The target is a methyltransferase domain-containing protein from Alphaproteobacteria.

Target sequence: MSNADQVEYWNGPAGQKWVDQSDRLDAMLAPFADTVLARAGLKPDEFVMDIGCGAGALTLRAAAETGAGQGALGVDVSAPLIALARARAVASGAPARFELADASTYTASPAADIVISRFGVMFFDDPAAAFANIRQSVRQGGRMAFVCWQGLAVNDWALAPLQAAMPFLKEAPPPADPTAPGPFAFQDKDRVARILSDAGWANVAIDPVETAIVLPGDDALSTAGFMMQLGPLSRLLEAQGIDEAQVRDALIQLLQQHKAPDGRVTMKSACWRVTADNA

Starting binder sequence: DETELYYRLYFIAFMVIMESDIPDEEKKEYRQKIRDMDADELLDFIENSDLFKDYTPEDLEKILEKFLNSF

All structures and binding effects here are model predictions, not experimental findings.

What does T3L/M18F do to the starting design? The modelled interaction gets much weaker. The binder's T3, in its opening loop, only grazes the target's Q257, while M18, in helix 1, brushes the target's K170, E171 and A172. With larger, nonpolar side chains at both positions, the binder can no longer be placed reliably. Such light contacts do not explain the drop, and the starting design remains the incumbent.

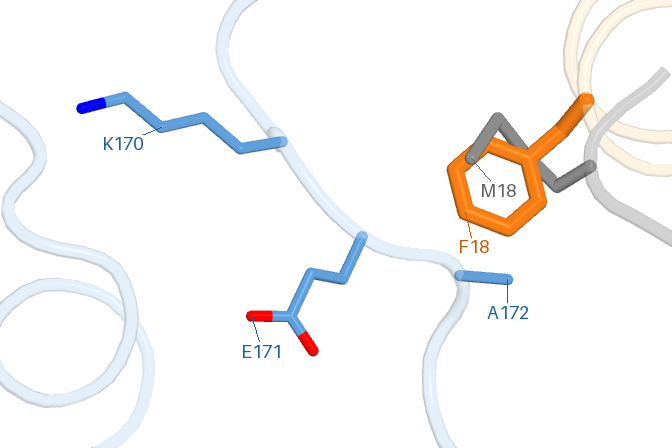
M18F beside the target's K170, E171 and A172, with the old side chain gray, the new one orange and target residues blue. Only one of the repeated predictions is pictured each time, with dashes for its possible hydrogen bonds; only those that persist from model to model count as bonds in the text.

How does R31F/N69R fare, in helices 2 and 4? It is predicted to bind far worse. R31 lies against the target's K170 and N69 against its P178, but the variant has no dependable binding mode. Losing a flexible hydrogen-bond donor at 31 or adding a charge at 69 could be responsible.

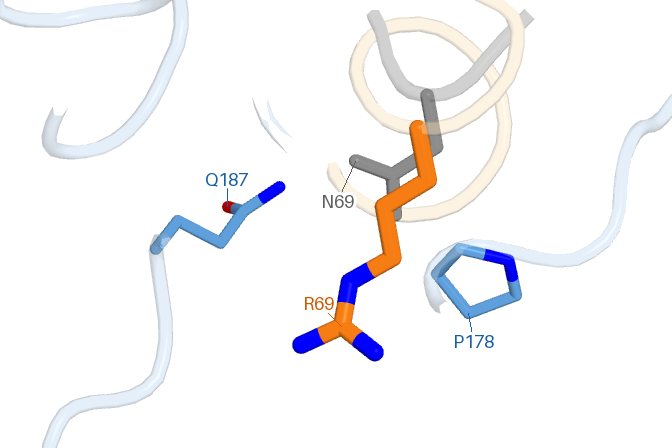
N69R near the target's P178 and Q187.

What about Y7R/Q32F, in helices 1 and 2? The modelled interaction gets stronger, and this becomes the incumbent. Y7 rested against the target's Q163 and M166, whereas R7 forms a salt bridge with D156 and a hydrogen bond to Q163. Position 32, which had no lasting contact, now sets a ring against the target's nonpolar P167 and F168. Both matches make chemical sense, though their contributions cannot be separated. The binder's D1 also gains a salt bridge to the target's K268.

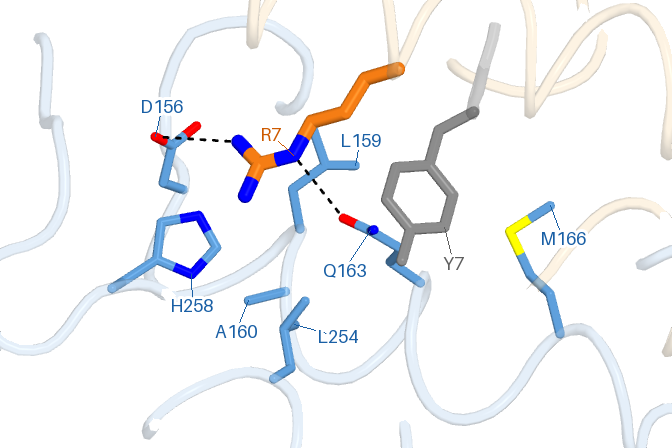
Y7R among target residues including D156, L159, Q163 and M166.

Does E4Q, in the opening loop, make a difference? It is predicted to be harmless, with no real gain. Neither side chain keeps contact with the target, which probably explains why removing the charge matters so little. E4 stays.

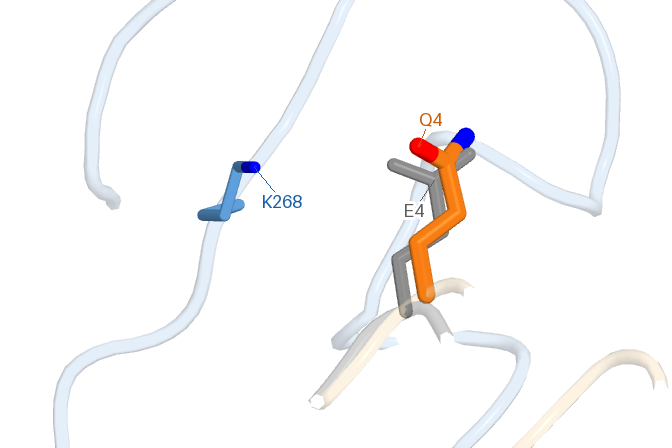
E4Q and the target's K268.

What happens with R7L/F71D? The pair is computed to be strongly unfavorable. L7 touches the target's L159 but gives up the salt bridge and hydrogen bond. F71, the binder's C-terminal residue, nestles among the target's L152, L162, P173 and L236, while D71 only skims A176 and P232. A charged carboxylate is a poor substitute in such greasy surroundings, so both substitutions plausibly contribute.

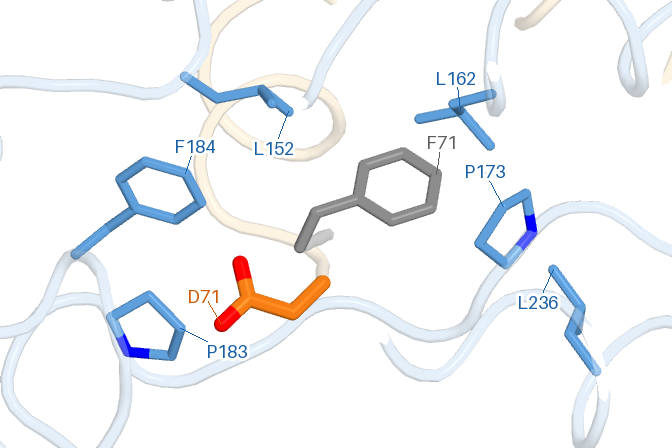
F71D with target residues including L152, L162, P173 and L236.

How does the binder respond to F11R/F32V? Its modelled interaction gets much weaker, and its position becomes uncertain. F11, in helix 1, covers the target's L159, Q163 and M166, and F32 covers P167 and F168. Putting a charge on the first, largely nonpolar patch and shortening the side chain over the second may each cost hydrophobic contact.

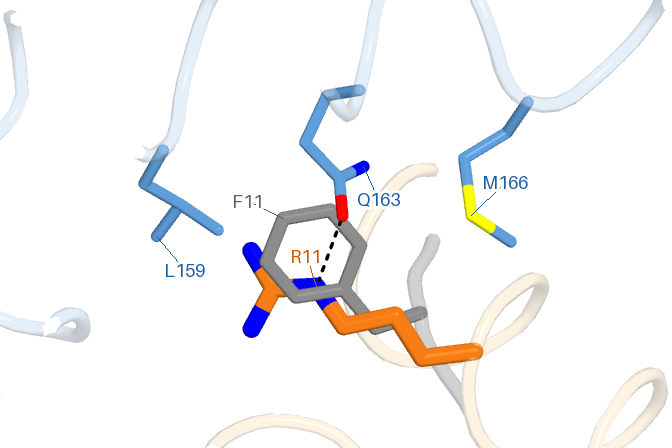
F11R beside the target's L159, Q163 and M166.

And Y10T/F71V? This variant is predicted to bind far worse. In helix 1, T10 keeps the tyrosine's contact with the target's M166 but loses Q163. V71 still meets L152, L162 and P173 but no longer reaches L236. Valine is nonpolar, so the result suggests that reach matters at one or both positions.

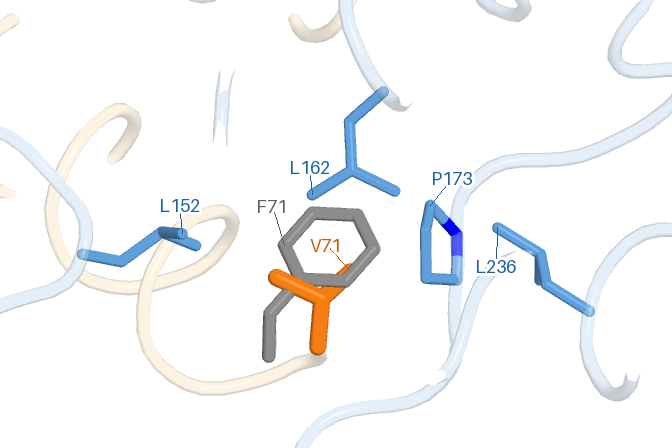
F71V among the target's L152, L162, P173 and L236.

What comes of R7Y/R35L? The modelled interaction gets weaker. The restored Y7 leans on the target's D156, L159 and Q163 without arginine's salt bridge or hydrogen bond. L35, in helix 2, keeps the contact with P167 and adds Q163, and the binder's Y6 gains a hydrogen bond to Q163. The lost charge pair may outweigh these additions, although R35L could share the blame.

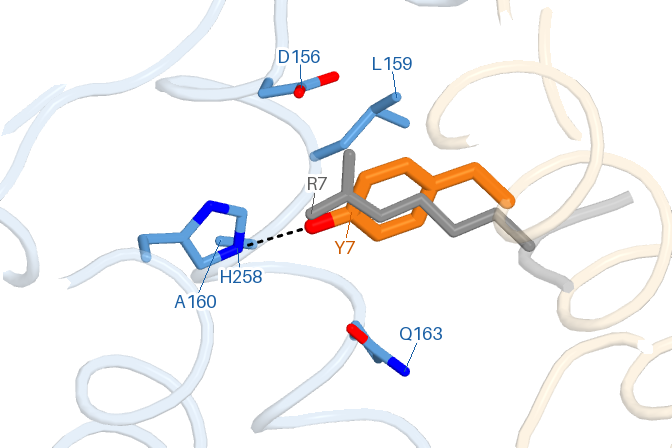
R7Y near target residues including D156, L159 and Q163.

Where does F14A/F67E lead? It is predicted to be very harmful, leaving no trustworthy placement. F14 in helix 1 and F67 in helix 4 both rest on the target's M166 and P173, and F14 also touches L169. Removing one ring and replacing the other with an acid probably dismantles their shared hydrophobic patch.

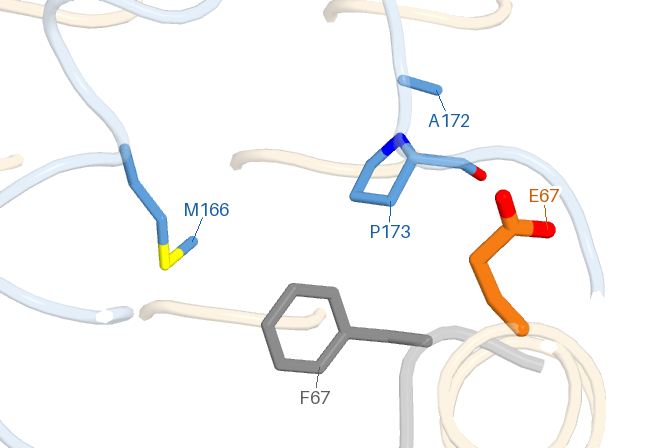
F67E, laid onto the earlier design's pose, with the target's M166, A172 and P173.

What is the effect of F32L/F71H? It is computed to be strongly unfavorable, and the binding mode is unresolved. Leucine offers a smaller surface for the target's P167 and F168. Histidine keeps a ring at 71, but a more polar one that may suit L152, L162 and L236 poorly.

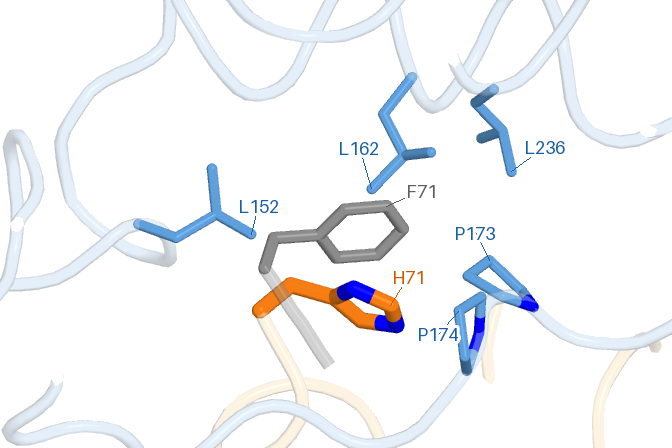
F71H among the target's L152, L162, P173, P174 and L236.

How does F32L/F71T compare? It too is predicted to bind far worse than the incumbent, again without a reliable placement. Threonine is both shorter and more polar than phenylalanine, an unlikely fit for the target's leucines around position 71. Since this round and the previous one share F32L, neither isolates the C-terminal change.

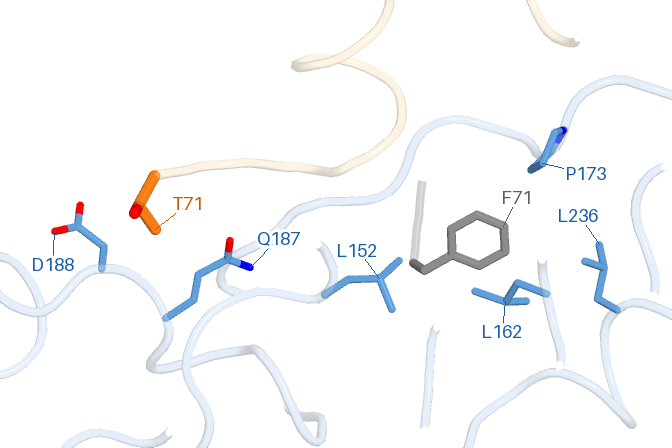
F71T, laid onto the earlier design's pose, with target residues including L152, L162, P173 and L236.

What does F14H/F32W bring? Predicted binding is about the same, so the incumbent stays. W32 covers the target's P167 and F168 just as phenylalanine does. H14 keeps M166 and trades L169 and P173 for P167, while the binder's M18 picks up L169. These rings appear tolerated together, though opposing effects could be cancelling.

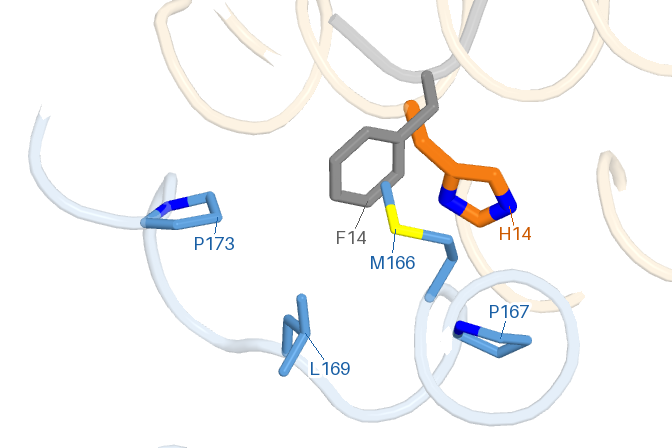
F14H beside the target's M166, P167, L169 and P173.

What does M18F do alone? It is predicted to be helpful and joins the incumbent. Methionine touches the target's E171 and A172, and phenylalanine extends that footprint to M166, L169 and K170. The broad ring probably covers this junction of helix and loop more fully. Nearby, the binder's F14 shifts from L169 to P167, and Y10 gains a hydrogen bond to the backbone of the target's Q163. The same substitution was part of the unfavorable first round, so context evidently matters.

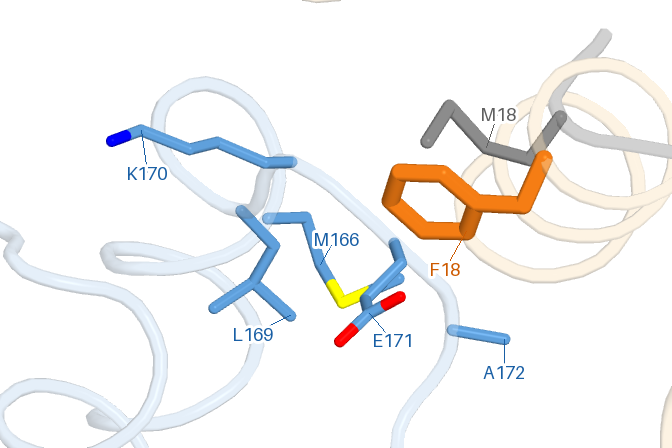
M18F with the target's M166, L169, K170, E171 and A172.

How does E4Q/N69Y turn out? The modelled interaction is essentially unchanged. Q4 just brushes the target's V154, and Y69 keeps asparagine's contact with P178 while reaching Q187. The extra contact brings no clear benefit, and neither substitution is kept.

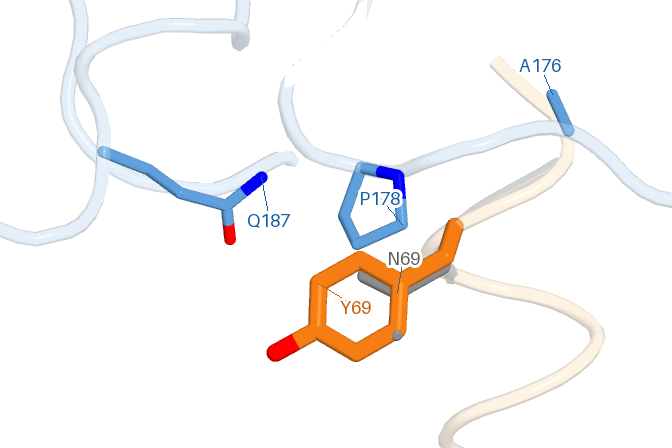
N69Y near the target's A176, P178 and Q187.

What about K28R/N69Y? This design is predicted to bind worse. Y69 again meets the target's P178 and Q187, while position 28, in helix 2, makes no sustained contact as either lysine or arginine. The contacts do not account for the decline.

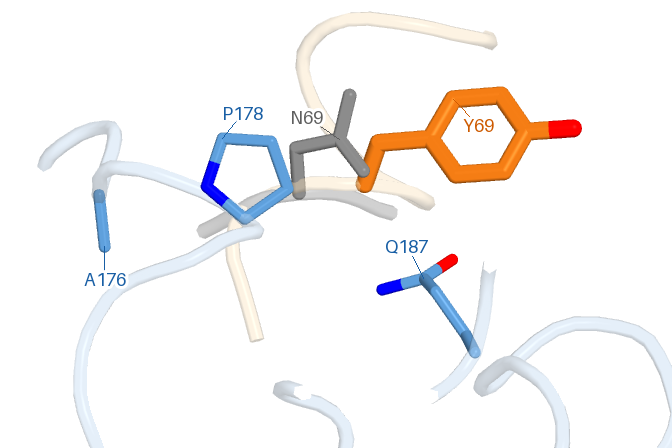
N69Y, from the K28R pairing, with the target's A176, P178 and Q187.

And T3L/N69Y? The modelled interaction gets stronger, and both substitutions enter the incumbent. T3 has no steady partner, but L3 settles against the target's A153, a natural nonpolar match. Y69 touches P178 and Q187 as before. Its earlier pairings gave no gain, which points toward L3, although T3L is never tested alone. The design now contains both substitutions from the first round, so that setback does not carry over to this background.

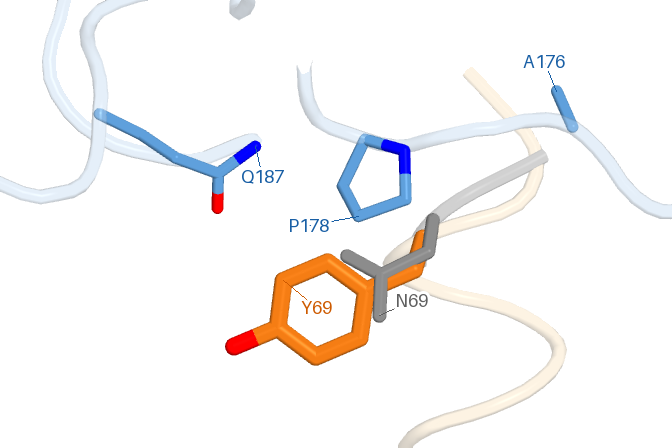
N69Y, from the T3L pairing, with the target's A176, P178 and Q187.

What follows from E4Q/F14Y? It is computed to be strongly unfavorable, with no convincing binding mode. F14 lies on the target's M166 and P167. E4Q made little difference earlier, so suspicion falls on tyrosine's added hydroxyl. Histidine was tolerated here in another background, which suggests a problem of length or geometry more than polarity alone.

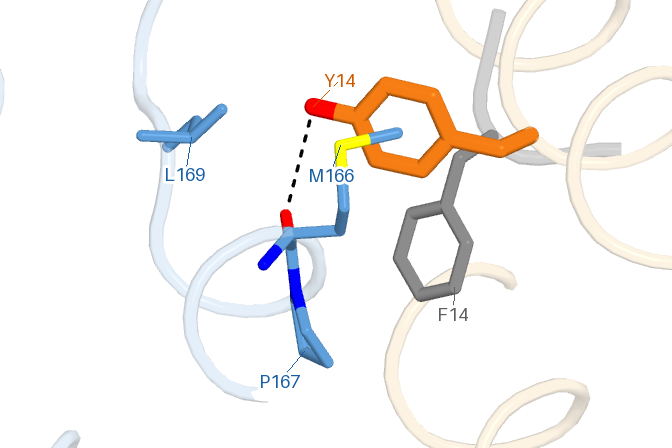
F14Y beside the target's M166, P167 and L169.

The best design overall carries T3L/Y7R/M18F/Q32F/N69Y. It has a confidently modelled interface and is predicted to bind far better than the start.

Final binder sequence: DELELYRRLYFIAFMVIFESDIPDEEKKEYRFKIRDMDADELLDFIENSDLFKDYTPEDLEKILEKFLYSF

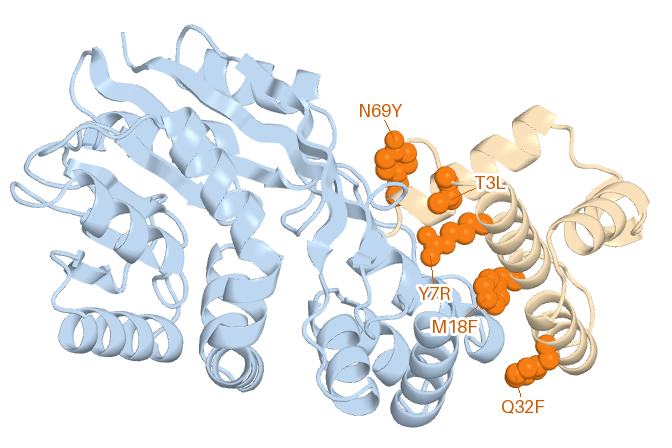
The whole final complex, with the target pale blue, the binder pale orange and side chains that differ from the start as orange spheres.

For this target, the predictions favor aromatic coverage of the surface around its M166 and the following loop. The binder's Y10, F11, F14, F18 and F67 all converge on M166, with F18 having the most direct support. They also favor a large ring at binder position 32, phenylalanine or possibly tryptophan, over the target's P167 and F168, and phenylalanine at 71 among its L152, L162, P173 and L236.

Polar groups are favored where they have partners: the binder's R7 pairs with the target's D156 and Q163, and R31 hydrogen-bonds to the backbone of P167 and L169. At the edges, L3 against the target's A153 looks useful, while Y69 is less certain.

The predictions argue against charges at binder positions 11, 67 and 71, smaller side chains at 10, 32 and 71, alanine or tyrosine at 14, and giving up the arginine at 7 or 31. Those warnings come from paired substitutions, so they are firmer for the combinations than for any single position.